The binding site on this bacterial GCN5-like N-acetyltransferase mixes aromatic, aliphatic and charged residues across helices, strands and loops. The chemical problem is to cover such a varied surface while compensating for the water that its polar groups give up.

Target sequence: MPDMLVKLYDLPDNGALLERLRGEGITVKRAMTGDKQAIVDFVGHHFTDSWRNECETAFSPLPVHCYIAVKEGSVIGFACHDVVMKNFFGPTGVLDDYRGLGIGKALLLECLSAMRQNGYGYAIIGWVEDALPFYEKCVGAIAIPDSFPGVFRDMIKLG

Starting nanobody (VHH): QVQLVETGGGLVQAGGSLRLSCATSGFTLSYYTAGWYRQAPGKERELVASIDPLGFIDYADSVKGRFTISRDNAKNTISLEMNSLKPDDTAVYYCNIESGRQALFGNWGQGTQVTVSS

Numbering is sequential along each chain and follows no antibody scheme. All structures and binding effects here are computed, and none is measured. Each trial alters the parent sequence, meaning the best design so far.

## Trial 1: Y32W

Y32W enlarges an aromatic residue in CDR1. The starting binder cannot be placed reliably, so the tyrosine's contacts are unknown. The substitution leaves predicted affinity about unchanged. Placement stays uncertain with tryptophan, and the parent sequence stands.

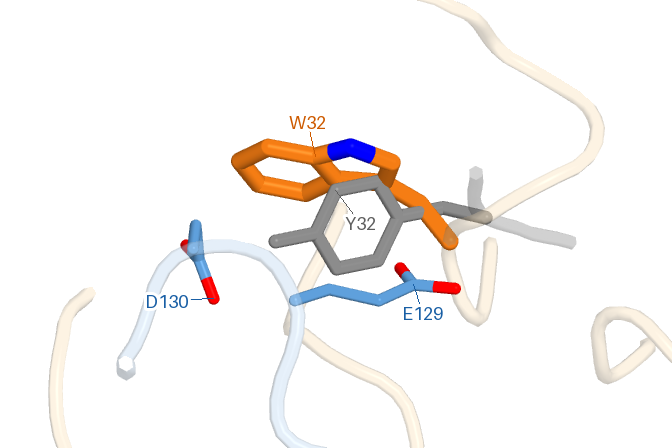
Y32W, with the old side chain gray, the new one orange, and target E129 and D130 blue. These views use one predicted model apiece and draw its polar contacts as dashes; the text follows the consensus of the predictions, so the two can differ.

## Trial 2: Y32K and A103F

Y32K adds a charge to CDR1 and A103F a ring to CDR3, both at positions without known partners. As a result, modelled affinity is neither clearly gained nor lost. There is still no dependable complex to interpret, and neither substitution is kept.

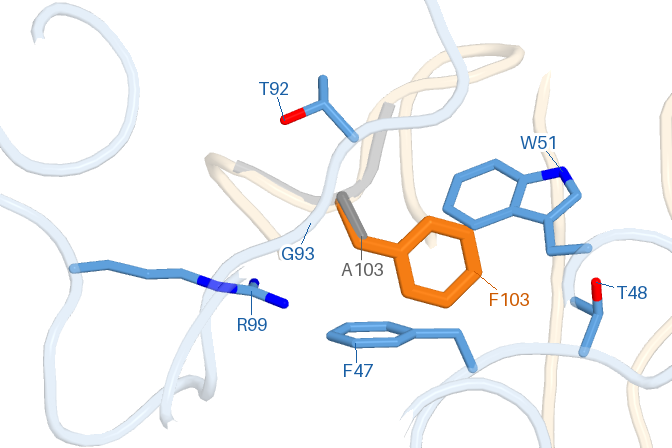
A103F beside target F47, W51, T92 and R99.

## Trial 3: G100P

G100P replaces a flexible CDR3 glycine whose contacts are undefined. If tested, it is expected to come out far ahead of the parent sequence. A well-defined complex appears, with P100 lying against target W127 and L158 and its backbone hydrogen-bonding to target W51. Proline restricts backbone rotation, so it may hold the loop in a shape that fits. G100P is carried forward.

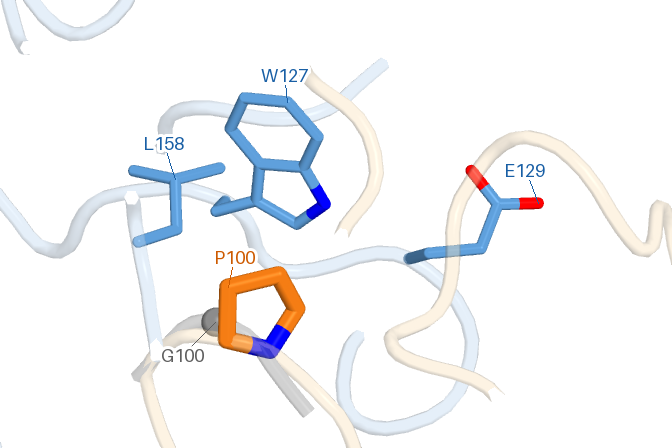
G100P with target W127, E129 and L158.

## Trial 4: R101Y

R101Y removes a CDR3 arginine that forms a salt bridge with target E54, rests against target V84, P91, G126, W127 and F152, and pairs its backbone with that of target T92. Per the model, this probably lowers affinity. Y101 only grazes target W51, T92, R99 and E129, and the binder shifts, gaining hydrogen bonds to target D130 while losing those to W127 and L158. A neutral ring apparently cannot replace arginine's reach and charge. R101 stays.

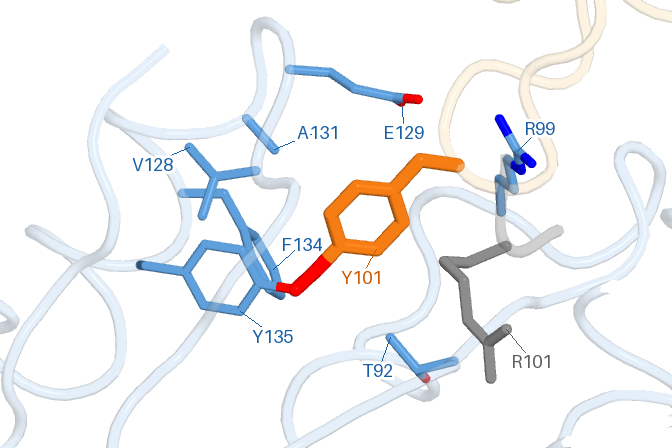
R101Y near target T92, R99 and E129, with the old binder overlaid on the new pose.

## Trial 5: Y31R

Y31R changes a CDR1 tyrosine that touches target E129 and F148 and makes a backbone hydrogen bond to target W127. Its effect on this binder is to raise predicted affinity. R31 merely brushes target M1 and E129. Elsewhere, binder E44 and E46 gain contacts with target H46 and H45, while CDR2 loses contacts with target L158. Attraction to the acidic target loop may help, but the contacts do not clearly explain the gain. Y31R is kept.

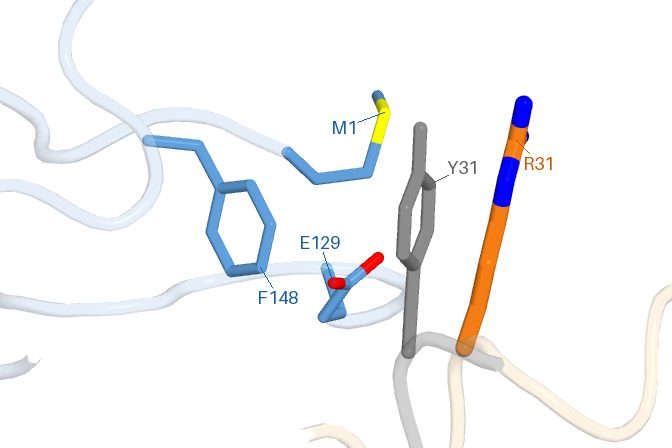
Y31R with target M1, E129 and F148.

## Trial 6: R31L and F105P

R31L removes that lightly engaged arginine, and F105P replaces a CDR3 ring lying on target A131 and F134. As a result, much of the predicted affinity is lost. The binder no longer settles into a reliable position. Lost aromatic packing, a backbone strained by proline or the missing charge could each contribute. Both substitutions are dropped.

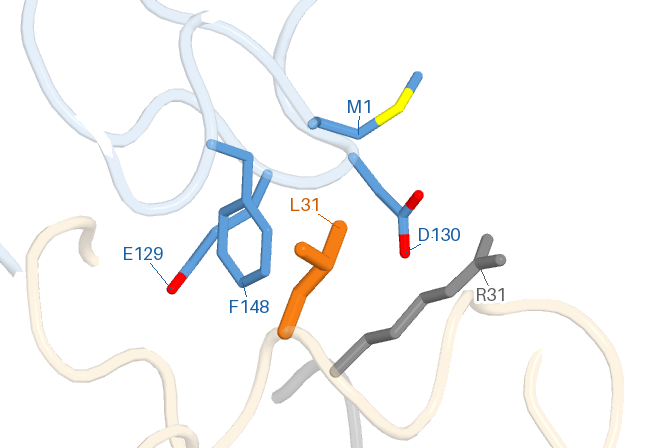
R31L with target M1, E129, D130 and F148.

## Trial 7: L54Y and D58L

In CDR2, L54Y replaces a leucine touching target W127 and F152, and D58L an aspartate at the fringe of target T48, D49 and S50. The pair is predicted to come out ahead of the parent sequence.

Y54 keeps both aromatic partners and adds target S50, M155 and L158, while L58 skims target G44, F47 and D49. CDR1 gains packing on target E129 and F148, although the framework contacts from trial 5 disappear. Broader coverage by tyrosine and less repulsion near target D49 are both plausible reasons. Both substitutions are carried forward.

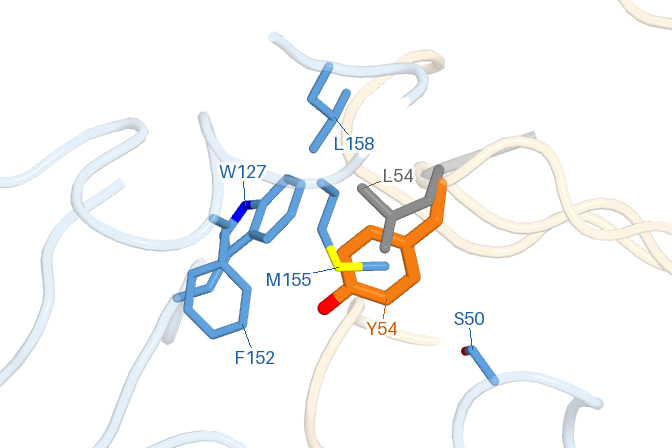
L54Y among target W127, F152, M155 and L158, with the old binder overlaid on the new pose.

## Trial 8: Y32R

Y32R replaces a tyrosine that now lies against target E129 and D130 and hydrogen-bonds to the D130 backbone. The model indicates that this probably lowers affinity. R32 forms salt bridges with both acids, but charge pairs must compete with water and may not repay the lost ring packing and hydrogen bond. Y32 stays.

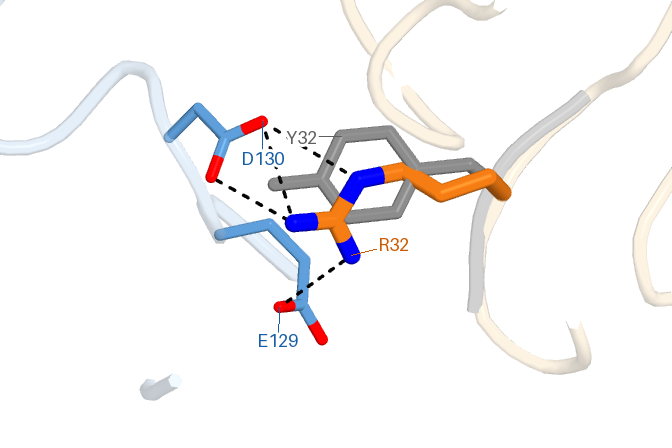
Y32R beside target E129 and D130.

## Trial 9: Y32A and F105L

Y32A strips that same ring from target E129 and D130. F105L shrinks a residue that contacts target A131 and F134 and hydrogen-bonds through its backbone to target R99. Together they sharply lower predicted affinity. No trustworthy complex remains, perhaps because two loops lose aromatic surface at once, though their shares cannot be separated. Neither is kept.

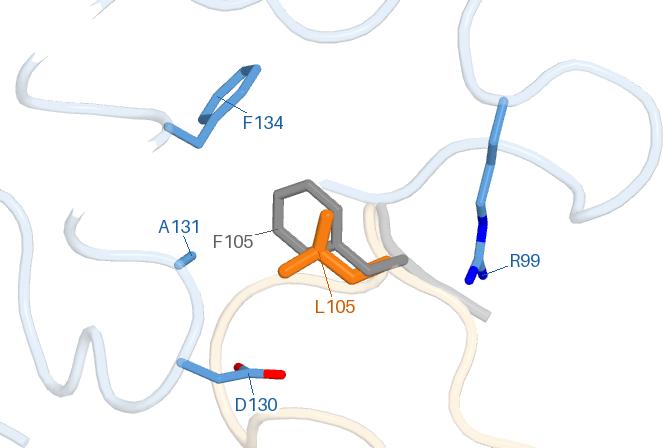
F105L with target R99, A131 and F134.

## Trial 10: R101Y

R101Y returns on the current parent sequence, where the arginine pairs with target E54, contacts target V84, P91, W127 and F152, and hydrogen-bonds to the target backbone at G90 and T92. The result is a large loss of modelled affinity. This time the binder cannot be placed with confidence, reinforcing the inference that this position needs a long, positive side chain. R101 stays.

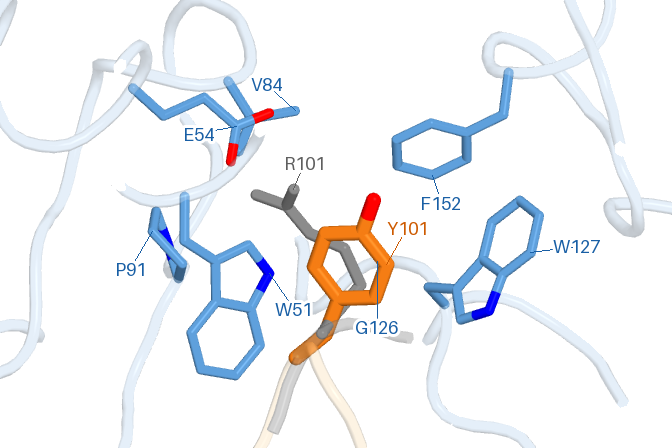
R101Y among target E54, V84, P91, W127 and F152.

## Trial 11: E98F and G106V

In CDR3, E98F removes a salt bridge to target R99, and G106V replaces a glycine in slight contact with target D96 and R99. If tested, the pair is expected to come out roughly level with the parent sequence. F98 nestles against target F47, T48 and W51, and V106 meets target R99. However, binder A103 loses its backbone hydrogen bond to target R99, and binder L104 leaves target G93. Gains and losses may cancel, and the parent sequence stands.

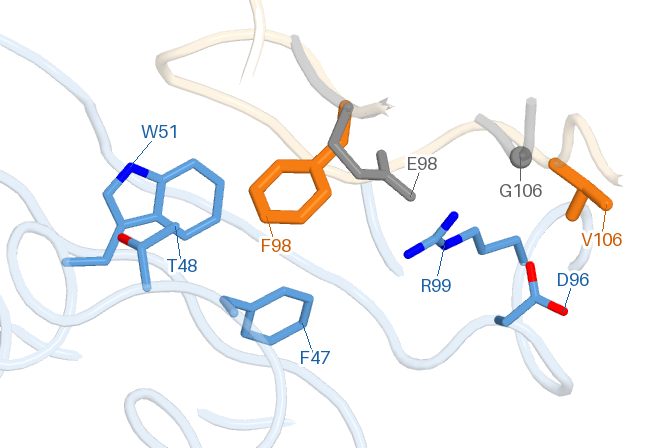
E98F and G106V with target F47, W51, D96 and R99.

## Trial 12: P53L and R101T

P53L alters a CDR2 proline resting on target W127, while R101T shortens the arginine that reaches target E54. Per the model, affinity probably falls steeply. The complex becomes too uncertain to read. Losing R101 is a likely cause given trials 4 and 10, but P53L may also contribute. Both are discarded.

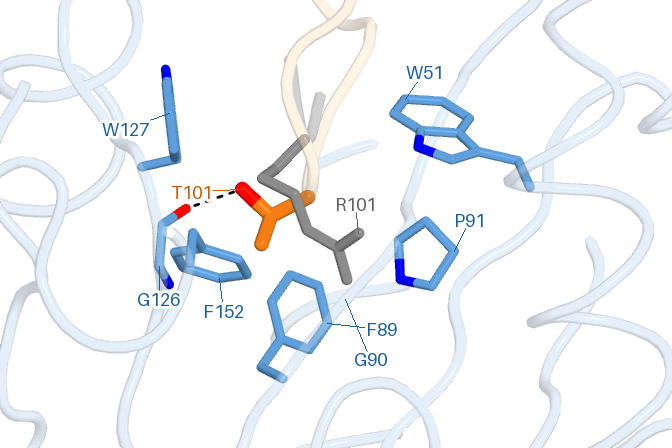
R101T with target G90, P91, W127 and F152.

## Trial 13: L104M

L104M exchanges a CDR3 leucine that sits against target G93, V94 and F134. This substitution greatly lowers the binder's predicted affinity. M104 retains target V94 and F134 and trades target G93 for G104, while binder Y32 loses its hydrogen bond to target D130. Branched leucine may fit more snugly than flexible methionine, although these modest changes hardly explain so large a drop. L104 stays.

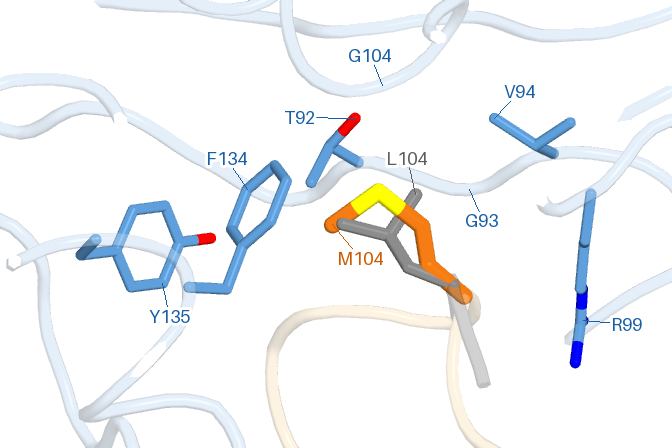
L104M with target G93, V94, G104 and F134.

## Trial 14: Y54L and P100G

Y54L reverts the tyrosine covering target S50, W127, F152, M155 and L158, and P100G reverts the proline against target W127 and E129. As a result, computed affinity is heavily reduced. L54 keeps only target W127, M155 and L158, and G100 retains just the backbone hydrogen bond to target W51. Binder R101 loses target V84, and binder Q102 its hydrogen bond to target V128, suggesting a looser CDR3. Either reversion could contribute, and neither is kept.

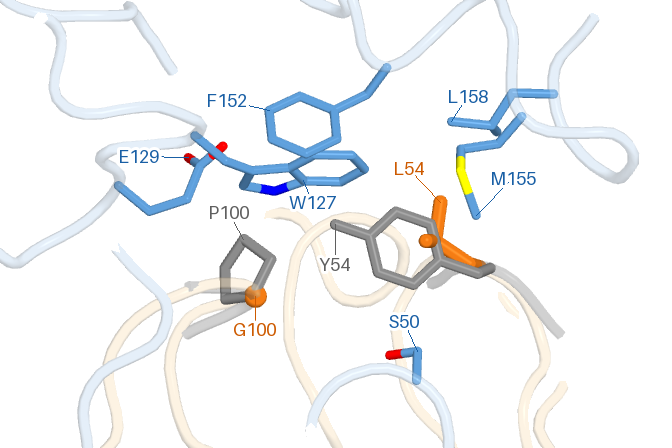
Y54L and P100G with target W127, E129, F152 and L158.

## Trial 15: R31S and D52R

R31S replaces an arginine that now forms a salt bridge with target E129 and touches target F148. D52R reverses the charge of a CDR2 residue hydrogen-bonded to target S50. The pair is predicted to finish far behind the parent sequence.

S31 still contacts and hydrogen-bonds to target E129, but R52 scarcely reaches target K157 and L158. Binder Y54 loses target F152 and M155, and binder E98 loses its salt bridge. The bulky arginine may displace CDR2, while serine gives up a charge pair. Both are rejected.

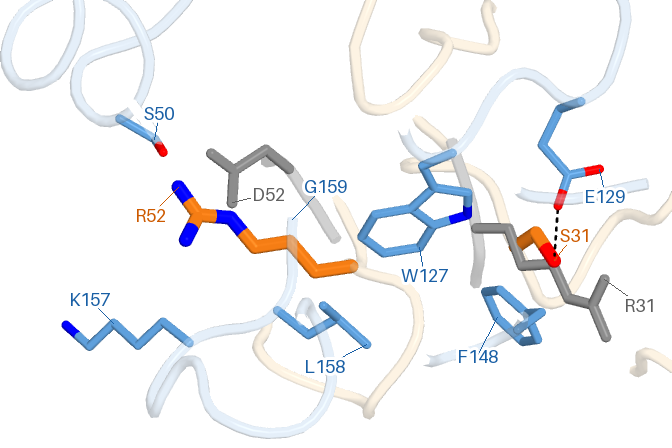
R31S and D52R with target S50, E129, F148 and K157.

## Trial 16: P100G

P100G alone removes the proline ring from target W127 and E129. According to the model, it probably lowers affinity by a wide margin. The binder has no reliable placement, mirroring trial 3 and supporting the idea that proline organizes CDR3. P100 stays.

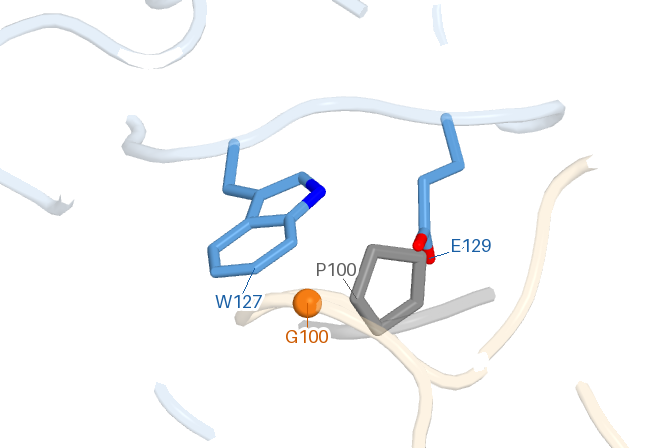
P100G beside target W127 and E129.

## Trial 17: T33N and E98F

T33N changes a CDR1 threonine that only grazes target T48, and E98F again removes the salt bridge to target R99. Together they raise predicted affinity greatly. N33 sits against target T48, and F98 against target F47, T48 and W51. Binder Y37 and S50 gain hydrogen bonds to the target backbone at H46 and F47, respectively, and binder L47 meets target H45, although binder Y54 loses target F152.

F98 has the same partners in trial 11 without a net gain. N33 may supply the benefit or cooperate with the ring, or G106V may mask a benefit in that earlier trial. Both substitutions are kept.

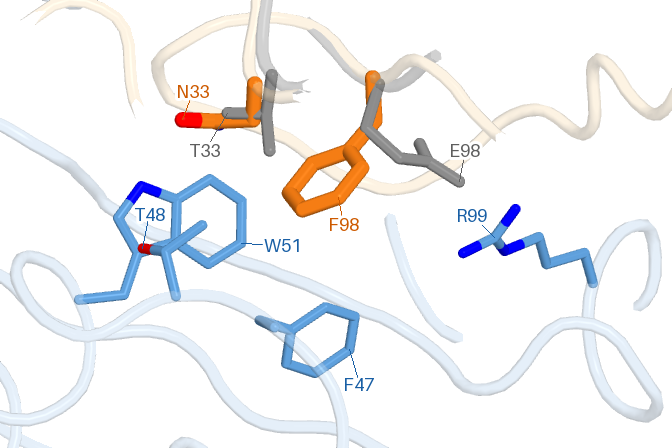
T33N and E98F with target F47, T48, W51 and R99.

## What this target wants

The best design carries Y31R, T33N, L54Y, D58L, E98F and G100P. Its interface is confidently modelled, and it is predicted to bind far better than the starting nanobody.

Final sequence: QVQLVETGGGLVQAGGSLRLSCATSGFTLSRYNAGWYRQAPGKERELVASIDPYGFILYADSVKGRFTISRDNAKNTISLEMNSLKPDDTAVYYCNIFSPRQALFGNWGQGTQVTVSS

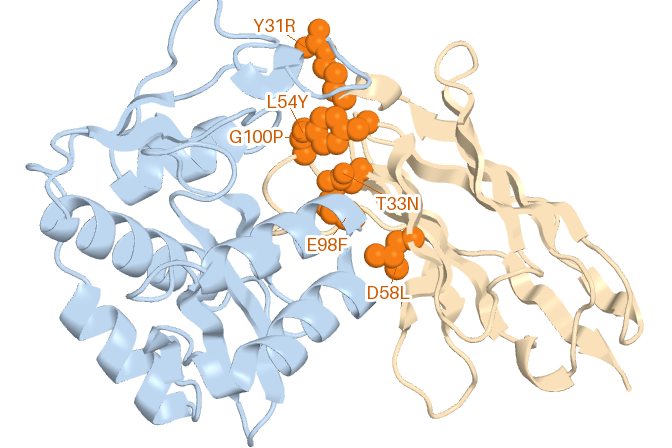
The final complex, with the target pale blue, the binder pale orange and side chains that differ from the start as orange spheres.

The predictions favor an interface built around CDR3, with a rigid proline at 100, an arginine at 101 reaching target E54, and a leucine at 104 against target V94 and F134. Single substitutions support each of these. The backbone of binder R101 and A103 also pairs with the target strand carrying T92 and V94. In CDR1, arginine at 31 and tyrosine at 32 suit the acidic loop around target E129.

Support for the other binder positions comes only from paired substitutions. These favor aromatic rings at 54, 98 and 105, asparagine at 33, aspartate at 52 and leucine at 58. The predictions argue against glycine at 100, tyrosine at 101 and even the conservative methionine at 104, and against trading the packed ring at 32 for salt bridges.